The target is a TlpA family protein disulfide reductase from Acidobacteriota.

Target sequence: MGCYSSTHPPRIGSAAPDFTVQDSDHKVTLSQFRGRVVVLNFWATWCPPCIEETPSLIKMQSRMKDKGVVVLAVSIDVDDAAYHKFLKDYGVNMVTVRDDAQKAASLYGTHGWPESYVIDRSGVIRRKFIGPVEWNSPEVTEFLNRL

Starting binder: ERRYRVYDEDNYDEYFEEFLEMMEENYDEMSPRQRREIKRIFQKHLPELKRKHPRRARSLEKFLRFIEERER

Co-folded model of the target and the binder:
């Protein structure tokens, strides 16, 4: 049983529920990233607090990718054109996949966006963020660097 | 000081209310396609929220009424 109930979000200290999502560009499975610290980020292009945090998320990813930190951004956008326009306009260069059926968001019980999980190299949830984050702050980057 | 507020499962309902307020505040800047998408997504969530998270469901019902009023 590798899946948690869709009615309860996974707890800090537990294994992050695995999933595979695929769009026209990519097929992504969370467990592919074992050995890396994963920032799993649920978002949408129409979500104002998601937009607010995007620049800091991009900066953090750029600074920390060589330290074994990867952002996996899972969009719930239904509009593929709006999604791709946003990626282009913001210069998004992190791993992102569009999950218009909300397969992953439903598995994690997400109802408000953005929502993020920090998952360590063994696949264990170490922290959860509800709402926007200043991802490039010393507090966050130092935490990520220790994992 | 607002960006340092910590939300967790104990105050998730408060974040959800704030999130929907931000959606309302930005609604007129969204495209018609985004507005239709948002309505459809949140209508889909409502039955689960009514069963499991009644405070979130009430907030969402208010937001959906806001949308419907602006469609008239």
């Amino acid at each position: 049983m590798g899946c948690y109930s869709s009615t309860h979000p996974p707890r800090i200290g537990s294994a992050a529920p695995d999933f595979t999502v695929q769009d026209s560009d990519h097929k992504v499975t969370l467990s592919q990233f074992r050995g890396r610290v994963v920032v799993l980020n649920f978002w949408a292009t129409w979500c104002p607090p998601c937009i607010e945090e995007t620049p800091s998320l991009i900066k953090m990813q750029s600074r920390m990718k060589d330290k074994g930190v990867v952002v996996l951004a899972v969009s719930i956008d239904v509009d593929d054109a709006a999604y791709h326009k946003f990626l282009k306009d913001y210069g998004v260069n992190m791993v992102t996949v569009r999950d218009d059926a909300q397969k992953a968001a439903s598995l994690y019980g997400t109802h408000g966006w953005p929502e993020s999980y920090v998952i360590d190299r063994s696949g264990v949830i170490r922290r959860k963020f509800i709402g926007p984050v200043e991802w490039n702050s010393p507090e966050v980057t130092e935490f990520l660097n220790r994992l | 000081e607002r960006r340092y507020r910590v939300y967790d499962e104990d105050n998730y309902d408060e974040y959800f209310e704030e999130f929907l307020e931000m959606m309302e505040e930005n609604y007129d800047e969204m495209s018609p396609r985004q507005r239709r998408e948002i309505k459809r997504i949140f209508q889909k969530h409502l039955p689960e929220l009514k069963r499991k998270h009644p405070r979130r469901a009430r907030s969402l019902e208010k937001f959906l009424r806001f949308i419907e009023e602006r469609e008239r």

Every structure and outcome here is a computer prediction, not a laboratory measurement.

## Variant 1

Problem: The starting binder is our reference. What do Phe42Ile in helix 2 and Arg56Lys in helix 3 do to it?

Solution: The modelled interface deteriorates sharply. Phe42 rests against the target's Trp46 and Trp113, whereas isoleucine finds no stable partner. Lysine also loses arginine's hydrogen bond to target His111, so either substitution could be responsible.

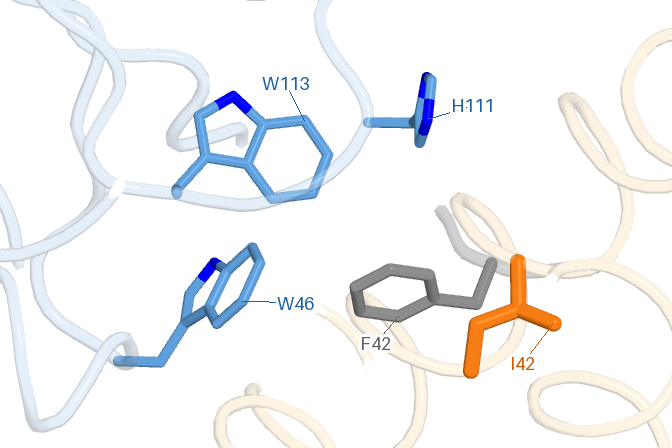
Phe42Ile, with the old side chain gray, the new one orange, and target Trp46, His111 and Trp113 blue. The close-ups each come from a single predicted structure, whose polar contacts are dashed; some don't hold up in repeat predictions, and the text doesn't count them.

## Variant 2

Problem: How does Ile38Arg, in helix 2, fare?

Solution: It comes out far behind in the prediction. Ile38 lies against target Trp46, and with arginine the binder cannot be placed reliably. A charge probably suits this nonpolar contact poorly.

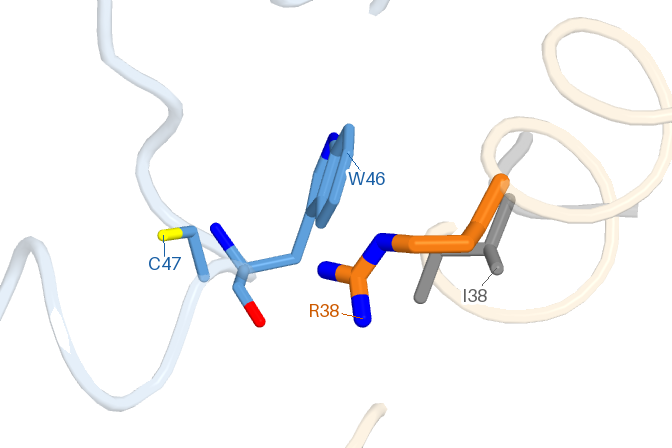
Ile38Arg, overlaid on the reference pose, near target Trp46 and Cys47.

## Variant 3

Problem: What follows from Arg33Tyr, also in helix 2?

Solution: Predicted affinity decreases. Tyrosine still touches target Asp79 but, being neutral, cannot keep arginine's salt bridge to it, which is the likely cost. Binder Gln34 also loses contact with target Trp46.

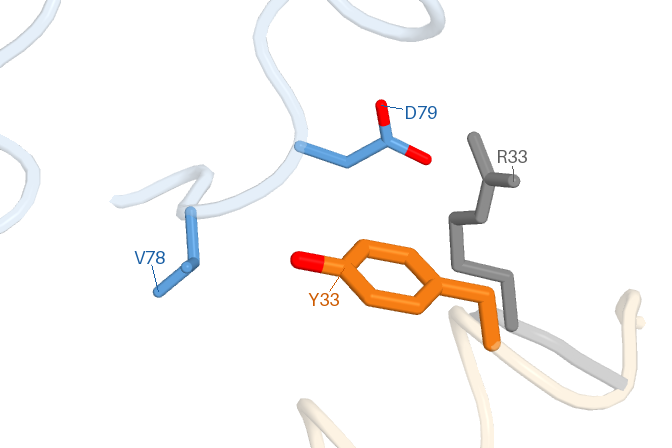
Arg33Tyr beside target Val78 and Asp79.

## Variant 4

Problem: Turning to helix 1, what do you expect from Tyr15Ile?

Solution: Predicted affinity is much lower. Tyr15 hydrogen-bonds to the backbone of target Trp113 and spreads across that residue, Ile130, Gly131 and Pro132. Isoleucine keeps only Ile130, suggesting that this broad patch calls for the ring's reach, its hydroxyl, or both.

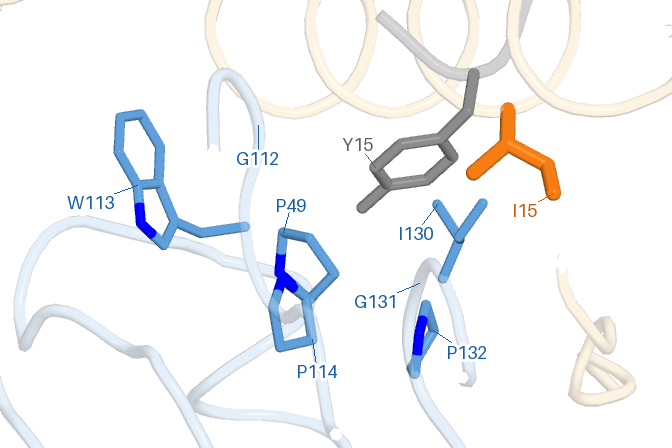
Tyr15Ile among target residues including Trp113, Ile130, Gly131 and Pro132.

## Variant 5

Problem: What happens with Glu37Ala in helix 2?

Solution: The modelled interface deteriorates greatly, and the binder shifts. Glu37 sits near a like charge, target Asp77, but hydrogen-bonds to target Trp46 and the backbone of Val78 and Asp79. Alanine merely grazes Val78. Those bonds apparently outweigh any repulsion.

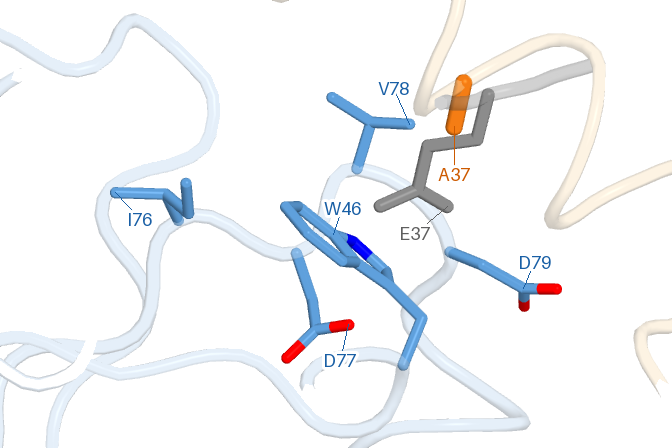
Glu37Ala with target Trp46 and Ile76 through Asp79.

## Variant 6

Problem: Where does Phe19Trp, in helix 1, leave the design?

Solution: Far behind in the prediction. Phe19 contacts target Pro49, Gly112 and Trp113. Tryptophan trades Gly112 for Trp46 and adds a hydrogen bond to the Trp113 backbone. However, binder Tyr15 loses its packing against target Trp113 and Pro132, and binder Phe16 against target Gly112. The larger ring may crowd its neighbours.

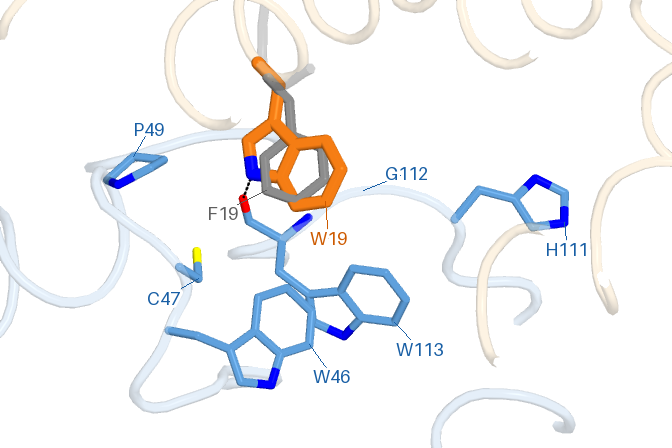
Phe19Trp near target Trp46, Pro49, Gly112 and Trp113.

## Variant 7

Problem: What if helix 2 takes both Ile41Ala and Glu48Gln?

Solution: Predicted affinity decreases steeply, and no dependable binding arrangement emerges. Ile41 leans on target Trp46, while Glu48 only skims target Ser6, Thr7 and His111. Lost packing at position 41 is plausible, but the two effects cannot be separated.

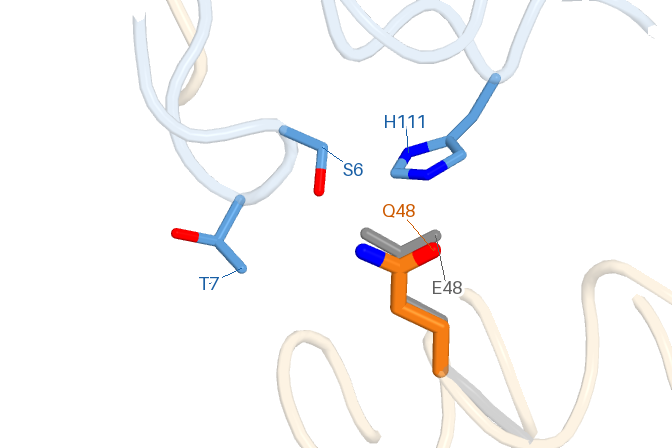
Glu48Gln, overlaid on the reference pose, near target Ser6, Thr7 and His111.

## Variant 8

Problem: How about Tyr12Leu in helix 1 with His53Ser in a loop?

Solution: The pair comes out far behind in the prediction. Tyr12 hydrogen-bonds to target Glu115 and the backbone of His111 and Gly112, and touches Ile130. The binder now docks differently, with Leu12 against target Trp46. Position 53 loses its faint contact with target His111, and neither substitution is tested alone.

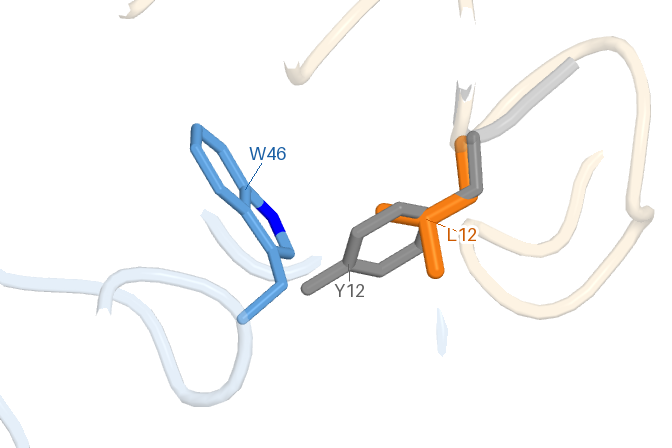
Tyr12Leu beside target Trp46, with the old binder overlaid on the new pose.

## Variant 9

Problem: And Tyr12Phe in helix 1 with Ile41Val in helix 2?

Solution: Predicted affinity is about the same. Phe12 lacks tyrosine's hydrogen bonds but sits against target His111 and Ile130. Val41 keeps target Trp46 and adds Trp113. The ring at position 12 may matter more than the hydroxyl, although valine could be masking a loss. Neither substitution is kept.

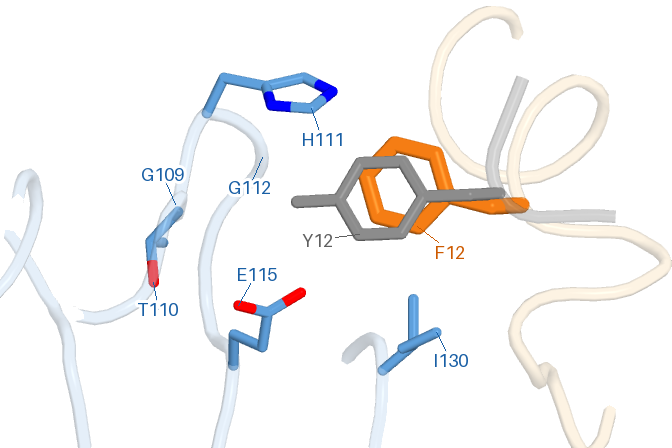
Tyr12Phe near target His111, Gly112, Glu115 and Ile130.

## Variant 10

Problem: What does Phe19Val do in helix 1?

Solution: The modelled interface deteriorates severely. The binder's placement is too uncertain to read contacts from, but valine is probably too short to fill phenylalanine's place against target Pro49, Gly112 and Trp113.

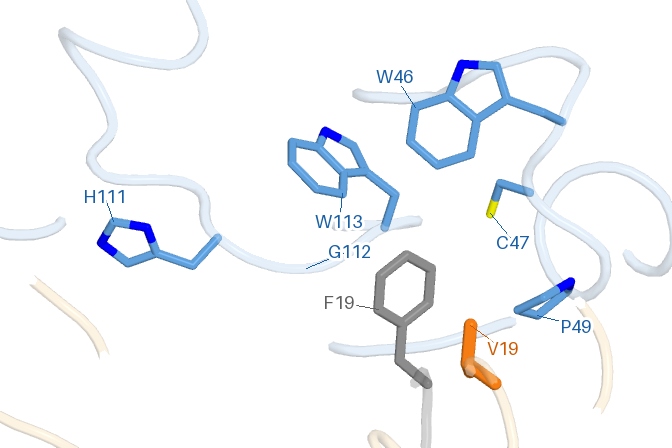
Phe19Val with target Pro49, Gly112, Trp113 and their neighbours.

## Variant 11

Problem: What is your guess for Tyr12Asn in helix 1?

Solution: Predicted affinity is far lower. Asparagine still touches target Ile130 but makes none of tyrosine's hydrogen bonds. Since phenylalanine also lacks them and is tolerated in variant 9, the missing ring is the likelier cause.

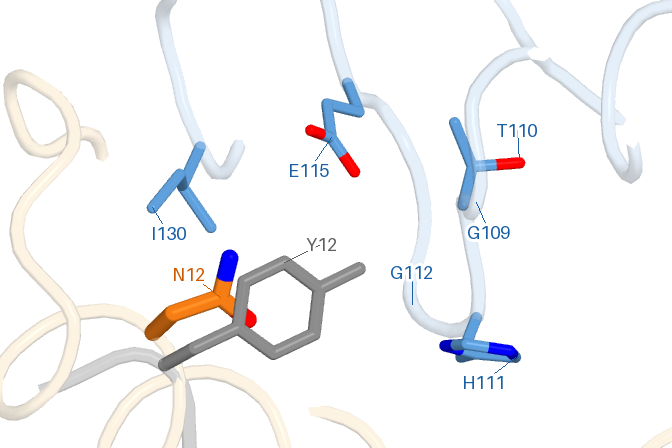
Tyr12Asn near target His111, Gly112, Glu115 and Ile130.

## Variant 12

Problem: How does the design respond to Phe19Ser in helix 1?

Solution: Predicted affinity decreases sharply. Of phenylalanine's target partners, serine only brushes Trp113. The binder shifts, and its Tyr15, Phe16 and His45 lose contacts too. With both smaller and larger replacements behind, this site appears to select for phenylalanine's size and shape.

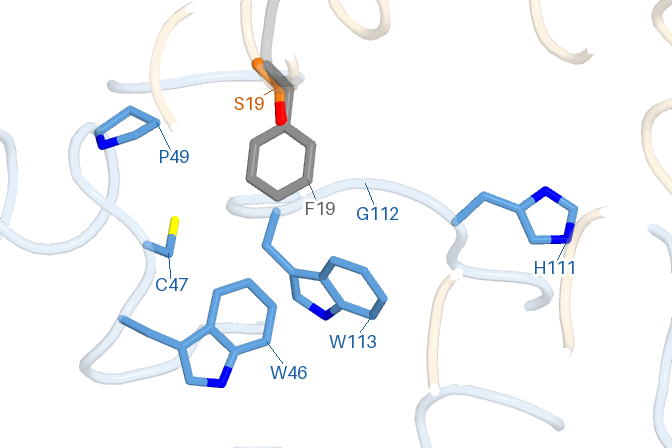
Phe19Ser near target Pro49, Gly112 and Trp113.

## Variant 13

Problem: What comes of Arg2Phe, in the binder's N-terminal loop?

Solution: It comes out ahead in the prediction and becomes the reference. Neither residue holds a steady target contact in this comparison. Binder Lys52 gains a hydrogen bond to target Thr7, but local contacts do not explain the result.

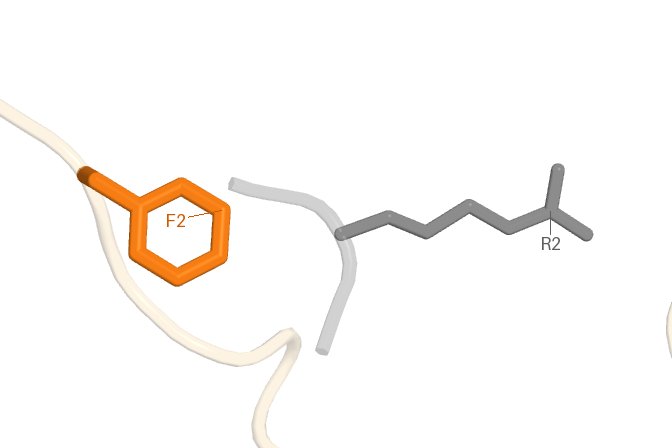
Arg2Phe, with the old binder overlaid on the new pose and no target residue near enough to draw.

## Variant 14

Problem: With Phe2 in place, what do Phe16Tyr in helix 1 and His45Gln in helix 2 do?

Solution: The modelled interface improves, and both join the reference. Tyr16 keeps phenylalanine's contacts with target His111 and Gly112. Position 45 exchanges a hydrogen bond to target Gln102 for one to the His111 backbone, and settles against that residue. Glutamine's flexible amide may fit better here, but neither substitution can be credited alone.

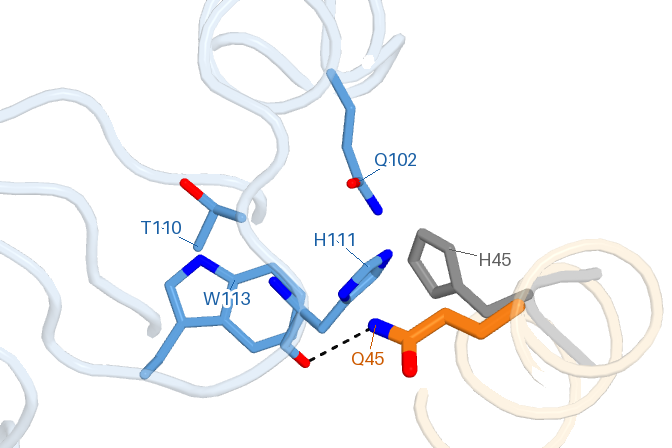
His45Gln among target Gln102, Thr110, His111 and Trp113.

## Variant 15

Problem: What about Val6Glu in the N-terminal loop?

Solution: Predicted affinity holds roughly level, so the reference stays. Valine has no steady partner, whereas glutamate forms a salt bridge with target Arg127 and touches Phe129. Binder Tyr4 and Arg5 gain contacts too, but binder Glu9 loses its salt bridge to target Lys128, perhaps cancelling the gains.

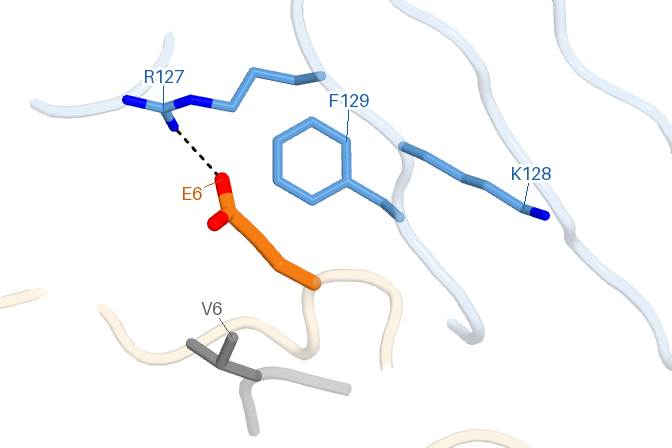
Val6Glu near target Arg127, Lys128 and Phe129, with the old binder overlaid on the new pose.

## Variant 16

Problem: How does Glu1Asn, at the binder's tip, compare?

Solution: The modelled interface is essentially unchanged, and the substitution is dropped. Both residues make only glancing contact with target Glu52, so removing the like charge probably matters little.

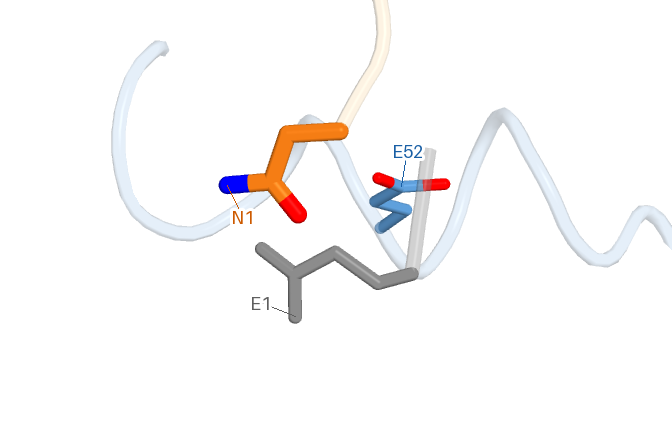
Glu1Asn near target Glu52, with the old binder overlaid on the new pose.

## Variant 17

Problem: Where does Tyr7Leu, in the same loop, come out?

Solution: About even in the prediction, and it is not kept. Tyrosine touches target Ile130, while leucine also reaches Glu115, Lys128 and Phe129, with a backbone hydrogen bond to Lys128. Binder Tyr4 and Arg5 again gain contacts as Glu9 loses its salt bridge, suggesting another even trade.

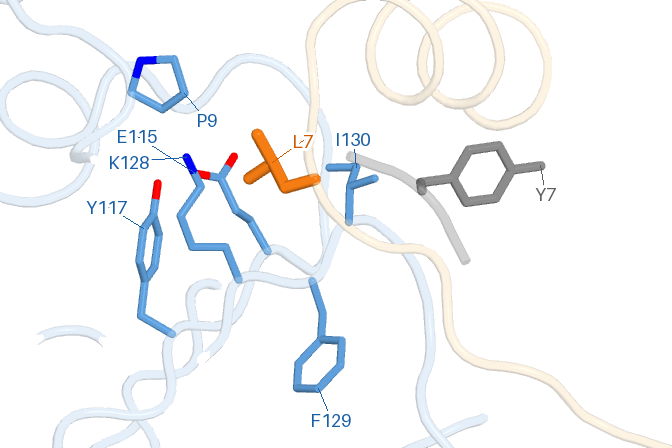
Tyr7Leu near target Glu115, Lys128, Phe129 and Ile130, with the old binder overlaid on the new pose.

## What this target wants

The best design overall is variant 14, which carries Arg2Phe, Phe16Tyr and His45Gln. Its interface is confidently modelled, and its predicted affinity is higher than the starting binder's.

Final sequence: EFRYRVYDEDNYDEYYEEFLEMMEENYDEMSPRQRREIKRIFQKQLPELKRKHPRRARSLEKFLRFIEERER

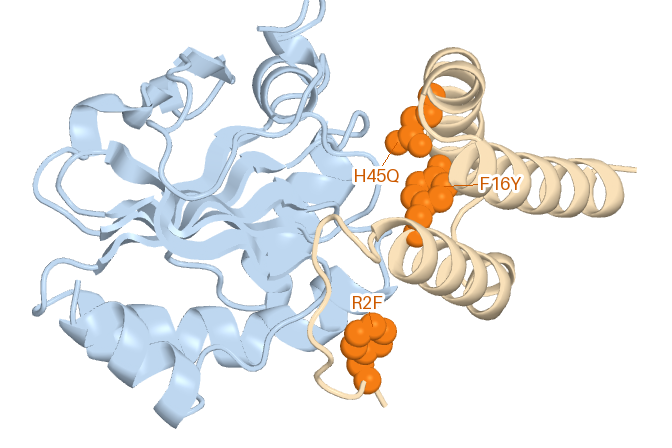
The final complex, with the target pale blue, the binder pale orange and the substituted side chains as orange spheres.

The predictions favor nonpolar packing around target Trp46 and Trp113, extending to Pro49 and Ile130. Binder helix 1 supplies rings: tyrosine or perhaps phenylalanine at 12, tyrosine at 15 and phenylalanine at 19. Helix 2 supplies Ile38 and, judging from paired substitutions, Phe42 and a branched nonpolar residue at 41.

They also favor polar anchors: binder Glu37 bonding to target Trp46 and the Val78–Asp79 backbone, and binder Arg33 pairing with target Asp79. The binder's Tyr16 and Gln45 are favored together beside target His111. Binder Phe2 meets target Glu52 in the final model, though the reason for its benefit remains uncertain.

The predictions argue against resizing binder Phe19, removing the rings at 12 or 15, putting a charge at 38, or stripping the polar anchors. Extra contacts from loop positions 6 and 7, which come with the loss of Glu9's salt bridge, bring no clear gain in predicted affinity.